# Mutating an antibody against the sulfur carrier protein ThiS

The target is bacterial ThiS: MVNSEIRINGRSEPLVHATVADLVAGKGVEPQGRGVAVAVNGQIVPRTAWPDTRLAPGDAVEIVRALKGG

The starting antibody Fv, with heavy (HC) and light (LC) chains each numbered sequentially: VH: QVQLVQSGAEVKETGESLNISCKVSGNSFTYLSYSWVRQMPGNGLEWMGRIFPEDSEINYRPSFQGHVTISADKSTSTAYLQWRSLKASDTAMYYCARFNYPIDPDSSELGNSAIWGQGTMVTVSS VL: EIVMTQSPLTLPVTPGAPASISCRSSQSLLDSNGNTYLDWYLQKPGQSPQLLIYLVSNRASGVPDRFSGSGSGTDFTLKISRVEAEDVGVYYCMQSLETRDFGQGTRLEIK

Backbone model:
Amino acid sequence: MVNSEIRINGRSEPLVHATVADLVAGKGVEPQGRGVAVAVNGQIVPRTAWPDTRLAPGDAVEIVRALKGG
Amino acid sequence: QVQLVQSGAEVKETGESLNISCKVSGNSFTYLSYSWVRQMPGNGLEWMGRIFPEDSEINYRPSFQGHVTISADKSTSTAYLQWRSLKASDTAMYYCARFNYPIDPDSSELGNSAIWGQGTMVTVSS
Amino acid sequence: EIVMTQSPLTLPVTPGAPASISCRSSQSLLDSNGNTYLDWYLQKPGQSPQLLIYLVSNRASGVPDRFSGSGSGTDFTLKISRVEAEDVGVYYCMQSLETRDFGQGTRLEIK
Repeated sequence: MVNSEIRINGRSEPLVHATVADLVAGKGVEPQGRGVAVAVNGQIVPRTAWPDTRLAPGDAVEIVRALKGG
Repeated sequence: QVQLVQSGAEVKETGESLNISCKVSGNSFTYLSYSWVRQMPGNGLEWMGRIFPEDSEINYRPSFQGHVTISADKSTSTAYLQWRSLKASDTAMYYCARFNYPIDPDSSELGNSAIWGQGTMVTVSS
Repeated sequence: EIVMTQSPLTLPVTPGAPASISCRSSQSLLDSNGNTYLDWYLQKPGQSPQLLIYLVSNRASGVPDRFSGSGSGTDFTLKISRVEAEDVGVYYCMQSLETRDFGQGTRLEIK
């Protein structure tokens, strides 16, 4: 938390989530929501791998979603 | 970076069927949405509909519902626009597009901004 | 469907002069998440459309700072502080709150 950070969409935040699944849920992404892509350190993480993909200090995470208008 | 590459120009007659394609590079195809946009000669842009490949949900502009079919093949990262019976008024340029909002500029695959295909010109004569 | 209305439909401009394009939506484009889903596109002659401005006022990568967007709710404006020859083309506003709807387009011409 205070001792570790992660970048999410270019913005530094405290690392408070263990996995990609926990992170995206904390961002209000429904587990079954459509139109969401996640990359960690430039690599796409398939939705099926979100629960098993652990986050580490210094990771660069990108979350892109087709909001509302798709 | 991600590219949307469309199939080539088509010259068809009324009543014929047609399937045009939009192949998306990279590994994000399944997880985002892809739209088709029509531009009739000398006219503006018209959103036709979109598909979410992950669950195959499709939304059509009502005026295109029943006239065209939008589909996707996840295994080939390709979106399709299909007609069962072309009309002369289908003569137009057709674009595929992925609409998303900017993220970290260091991202290599998810990028920032809308990405458009090069267009497919369809000419329908009687 | 959200009706998007642009004015003017044709805009002749002297090189170096400012230009302003209006776009109005039939309903508010403000979402409960605080974002307003209004984007601007330019289609240069013979090319695919390209994103200029997203979410009212954010310039897309590579777009010169002479382009700016503003507005809220239902009323939006695109401004070009000094028109250059390369700015010729058709400008479209687009709502992305609920599916997609484009304005009719504004043809910017050099006179």

Every structure and binding effect here comes from computation rather than experiment.

## HC Ser28Gly and Asp55Asn

Would you expect these mutations to destabilise the complex? No, predicted stability stays about the same, so the starting design remains the parent sequence. In CDR-H2, neutral Asn55 gives up the aspartate's salt bridge to target Arg34, suggesting that bridge is dispensable. In CDR-H1, glycine only grazes target Ile44, as serine did.

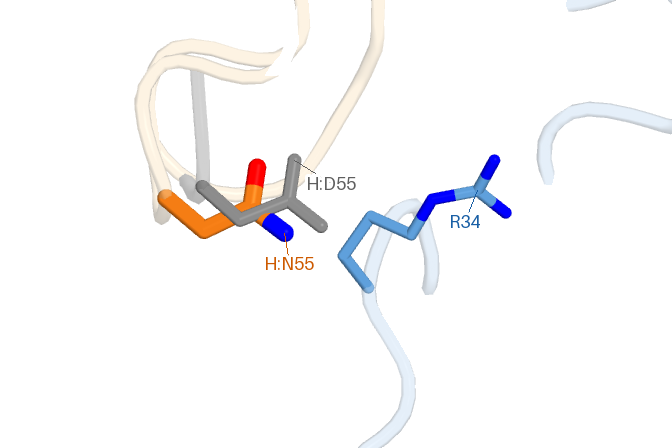
HC Asp55Asn beside target Arg34, with the old side chain gray, the new one orange and target residues blue. Here and below, any dashes link polar atoms that lie close in one sampled model; the text goes by what most predictions agree on, which may be fewer bonds.

## HC Asn112His and LC Arg100Ser

Should you prioritize this variant? Yes, predicted binding rises, and it becomes the parent sequence. Neither residue at HC 112 holds a steady target contact. In CDR-L3, serine loses arginine's hydrogen bond to the backbone of target Gly70, but HC Ser35 and Phe99 now reach that glycine. A smaller side chain may leave room for the target's tail, though the mutations' effects cannot be separated.

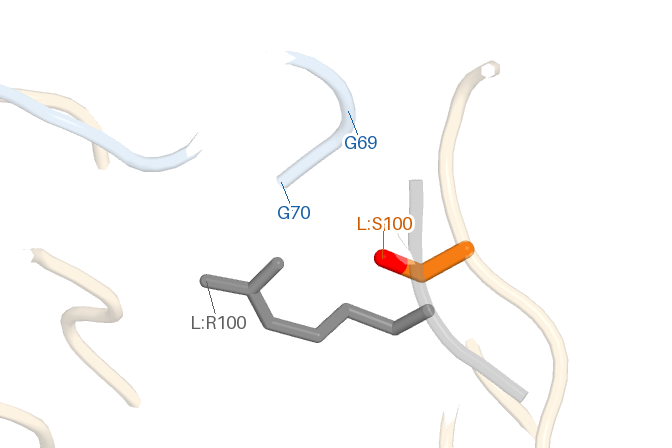
LC Arg100Ser near target Gly69 and Gly70.

## HC Glu57Trp and Asn100Glu

How does this variant stack up against the parent sequence? Roughly level in predicted binding, so it is set aside. Trp57 in CDR-H2 rests against target Arg34, as glutamate did. Glu100 in CDR-H3 meets target Val64, which asparagine only brushed, while HC Arg50 loses a hydrogen bond to target Gly69.

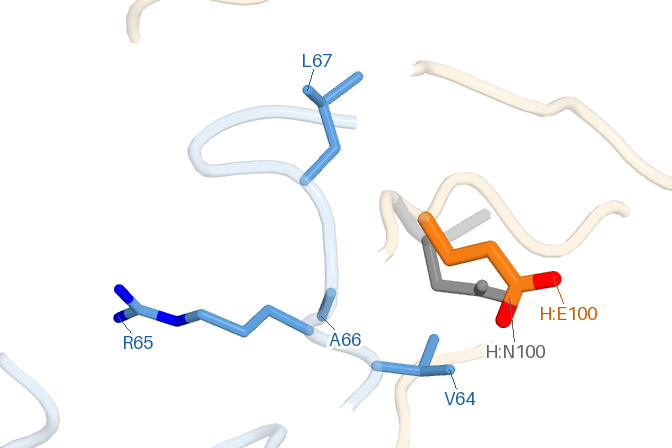
HC Asn100Glu alongside target Val64, Arg65, Ala66 and Leu67.

## HC Tyr101Leu

Is binding diminished in this variant? No, it is predicted to improve, and the mutation is kept. This CDR-H3 position retains its backbone hydrogen bond with target Arg65 and its packing on target Leu67, but stops packing against Arg65. A compact aliphatic side chain may fit beside Leu67 better than a bulky ring.

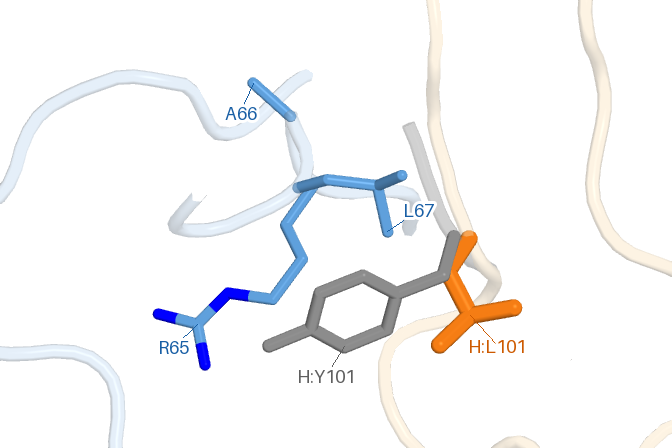
HC Tyr101Leu with target Arg65, Ala66 and Leu67.

## HC Leu101Tyr and Ser108Pro

What is the predicted binding consequence? Decline. Tyrosine returns to its old contacts, undoing the previous gain. Also in CDR-H3, proline loses serine's hydrogen bond to the backbone of target Asn9, which may add to the cost. The parent sequence stands.

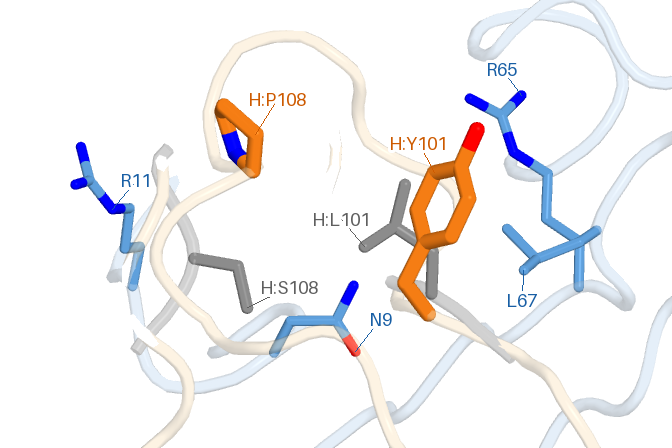
HC Leu101Tyr and Ser108Pro with target Asn9, Arg11, Arg65 and Leu67.

## HC Asp55Gln and Asn100Thr

Does this pair help or hurt? It helps predicted binding, and both are carried forward. Gln55 lies against target Arg34 without aspartate's salt bridge. Thr100 packs on target Val64 and Arg65, where asparagine made only glancing contact. Its methyl group plausibly suits that surface, though either mutation could be responsible.

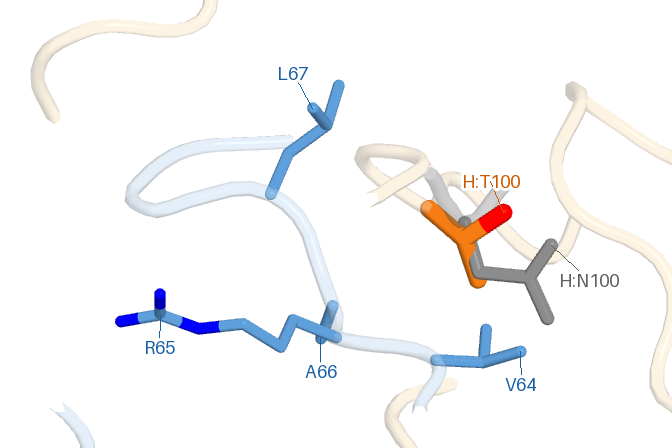
HC Asn100Thr alongside target Val64, Arg65, Ala66 and Leu67.

## HC Phe52Thr

Would you expect this mutation to destabilise the complex? Yes, severely, according to the prediction, so it is dropped. The CDR-H2 phenylalanine covers target Arg34 and Gly35, and with threonine no reliable binding arrangement emerges. A flat ring probably suits the exposed backbone at glycine in a way threonine cannot.

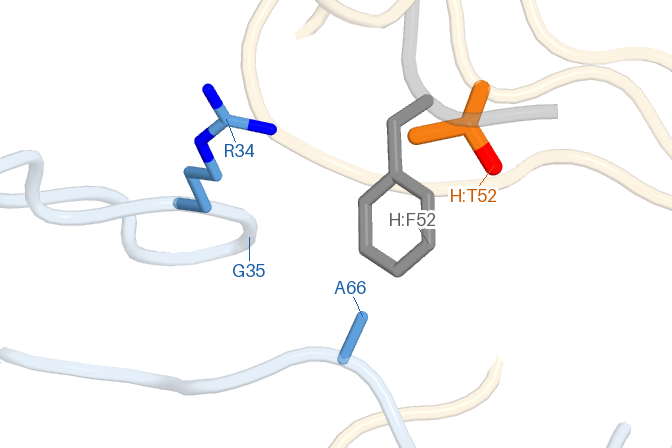
HC Phe52Thr near target Arg34, Gly35 and Ala66.

## HC Gln55Leu and Phe99Ala

Should you prioritize this variant? No, predicted binding falls sharply, and its placement on the target is uncertain. In the parent sequence, which stays, Gln55 contacts target Arg34, while Phe99 in CDR-H3 packs on target Leu67 and Gly70. Removing that ring could leave a cavity, but Leu55 may share the blame.

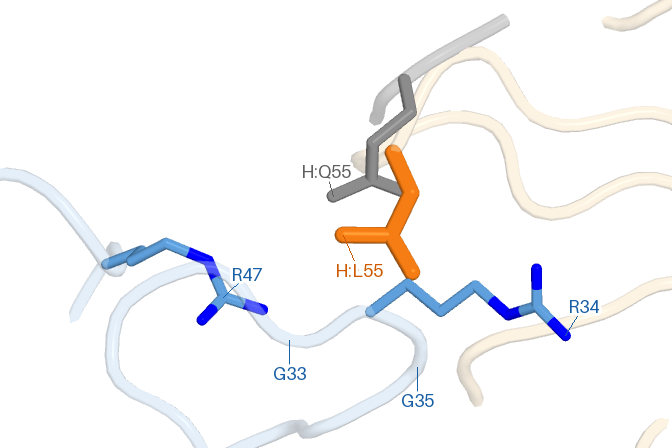
HC Gln55Leu, laid onto the parent's pose, near target Gly33, Arg34, Gly35 and Arg47.

## HC Ser28Asp and Tyr31Arg

How does this variant compare with the parent sequence? Far behind in predicted binding, and it is discarded. Asp28 remains peripheral. In CDR-H1, Arg31 adds hydrogen bonds to the target backbone but loses tyrosine's packing on target Ile44 and Pro46, and sits close to target Arg47. Lost hydrophobic contact and charge repulsion probably outweigh the new bonds.

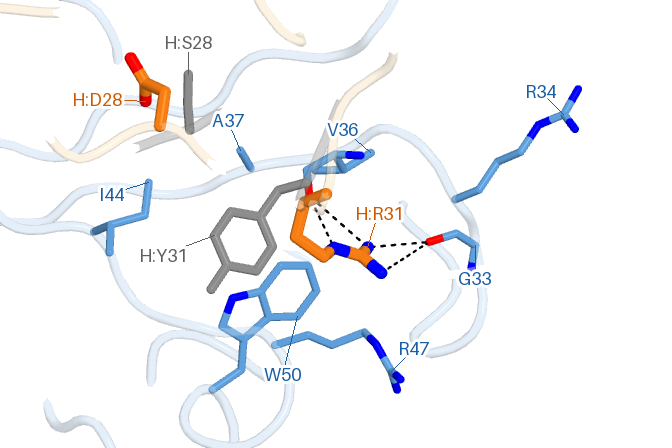
HC Tyr31Arg and Ser28Asp with target Gly33, Arg34, Val36, Ala37, Ile44, Arg47 and Trp50.

## HC Arg50Thr and LC Ser100Arg

Is binding diminished in this variant? Yes, it is predicted to weaken, so neither mutation stays. Thr50 in CDR-H2 touches target Gly70 but loses arginine's hydrogen bonds to the backbone of target Lys68 and Gly69. LC Arg100 bonds to the tail, while HC Ser35 and Trp47 lose their hold on it. Supplying arginine from the other chain apparently does not compensate.

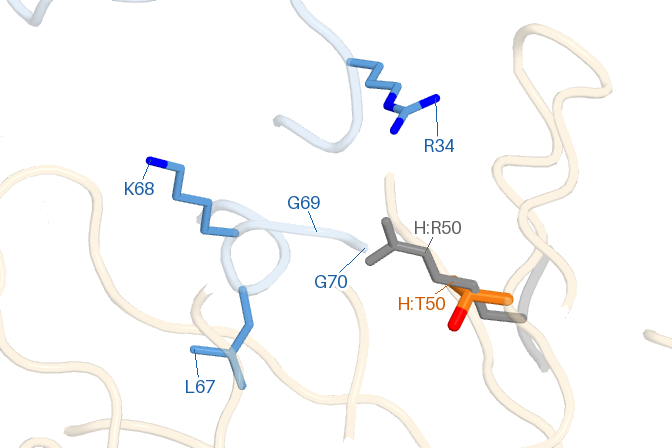
HC Arg50Thr with target Arg34, Leu67, Lys68, Gly69 and Gly70.

## LC Asp39Leu and Ser100Val

What is the predicted effect on binding? Improvement. This becomes the parent sequence. Leu39 in CDR-L1 packs on target Leu67, which aspartate hardly reached, a plausible hydrophobic gain. Val100 touches target Gly70 less than serine did, and HC Ser33 takes over hydrogen bonding to that glycine from HC Ser35 and Trp47. Neither mutation is tested alone.

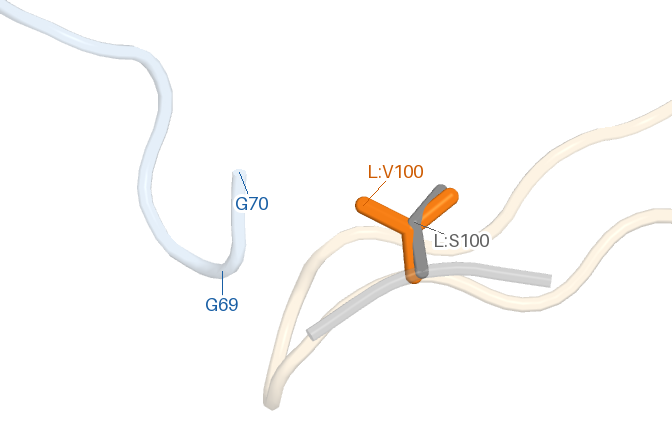
LC Ser100Val near target Gly69 and Gly70.

## HC Glu57Asp and LC Tyr37Val

Do these mutations help or hurt? They hurt predicted binding and are left behind. The shorter Asp57 keeps the salt bridge to target Arg34 but loses the packing. In CDR-L1, valine gives up tyrosine's packing on target Leu67 and Lys68, and LC Asp31 loses its salt bridge to that lysine. The tail likely has less support.

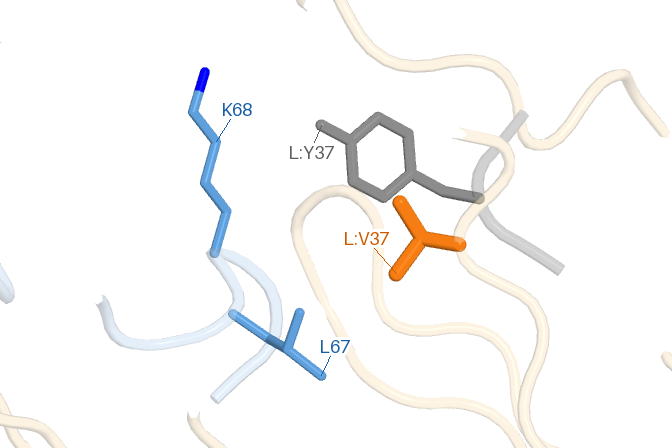
LC Tyr37Val beside target Leu67 and Lys68.

## HC Glu57Leu and Asn59His

Would you expect this pair to destabilise the complex? Yes, modelled stability drops steeply, so the parent sequence stays. Leu57 still lies against target Arg34 but cannot form a salt bridge. Its CDR-H2 neighbour His59 skims that arginine, as asparagine did. These modest contact changes do not explain so large a drop.

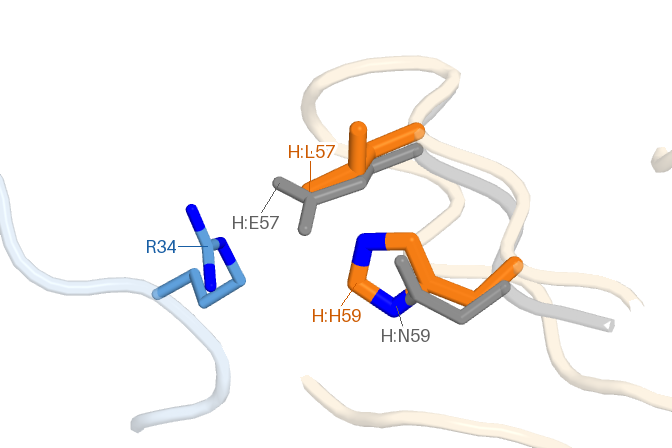
HC Glu57Leu and Asn59His beside target Arg34.

## HC Glu57Gln and Ile103Ser

Should you prioritize this variant? There is no particular reason to: predicted binding is about unchanged, and it is not kept. Gln57 replaces the salt bridge to target Arg34 with a hydrogen bond, so charge here seems optional. In CDR-H3, Ser103 trades packing on target Ile63 for a hydrogen bond to target Asn9.

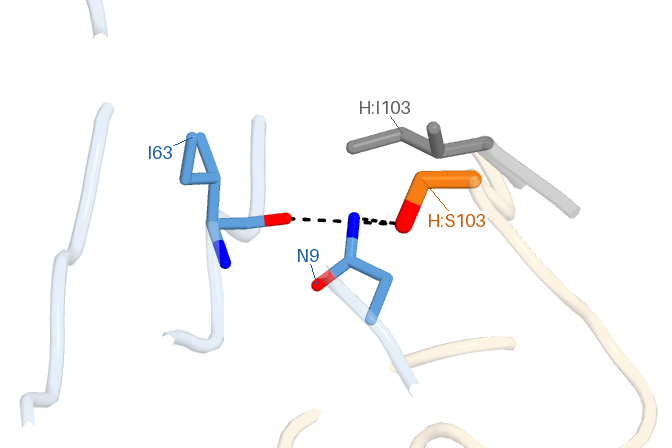
HC Ile103Ser with target Asn9 and Ile63.

## HC Phe52Trp and Phe99Ile

Where does this variant stand against the parent sequence? Far behind in predicted binding, with no dependable model of the complex, so it is rejected. Tryptophan may be too large for the spot on target Arg34 and Gly35, or branched isoleucine may fit poorly against target Leu67. Either could suffice.

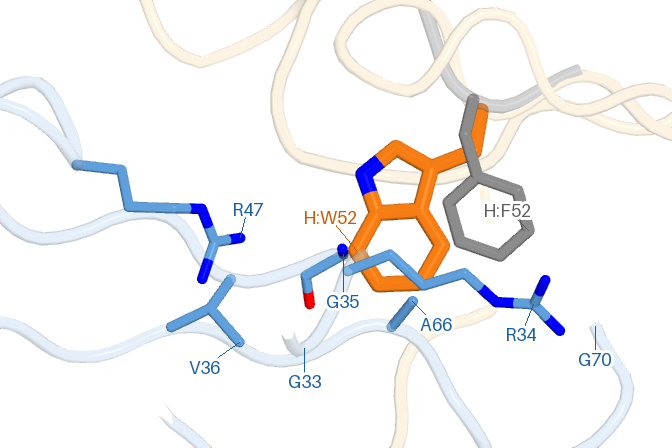
HC Phe52Trp, laid onto the parent's pose, near target Gly33, Arg34, Gly35, Val36, Arg47, Ala66 and Gly70.

## What ThiS wants from a binder

The best design carries HC Asp55Gln, Asn100Thr, Tyr101Leu and Asn112His, plus LC Asp39Leu and Arg100Val (by way of serine). It is predicted to bind far better than the start, with a confidently modelled interface.

Its sequence: VH: QVQLVQSGAEVKETGESLNISCKVSGNSFTYLSYSWVRQMPGNGLEWMGRIFPEQSEINYRPSFQGHVTISADKSTSTAYLQWRSLKASDTAMYYCARFTLPIDPDSSELGHSAIWGQGTMVTVSS VL: EIVMTQSPLTLPVTPGAPASISCRSSQSLLDSNGNTYLLWYLQKPGQSPQLLIYLVSNRASGVPDRFSGSGSGTDFTLKISRVEAEDVGVYYCMQSLETVDFGQGTRLEIK

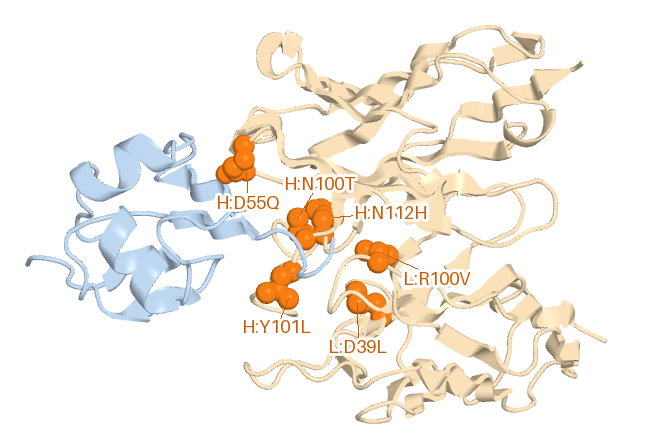
The final complex, with the target pale blue, the binder pale orange and side chains that differ from the start as orange spheres.

The predictions favor enclosing the target's tail. HC Phe99 and Leu101 and LC Tyr37 and Leu39 give target Leu67 hydrophobic neighbours, and LC Asp31 pairs with target Lys68. HC Ser33, HC Arg50 and LC Ser96 hydrogen-bond to the tail's backbone, with a small residue at LC 100 nearby.

Elsewhere, they favor aromatic cover: HC Phe52 on target Arg34 and Gly35, and HC Tyr31 on target Ala37, Ile44 and Pro46. HC Thr100 fits against target Val64 and Arg65. Acidic HC Glu54 meets target Arg47, and HC Asp104 and Asp106 meet target Arg11, though these pairs go untested. Beside target Arg34, glutamine appears acceptable at HC 55 or 57.

The clearest things to avoid are shrinking HC Phe52 and restoring tyrosine at HC 101. Paired mutations also caution against replacing HC Phe99, HC Arg50 or LC Tyr37, putting leucine at HC 55 or 57, and bringing a positive charge near target Arg47.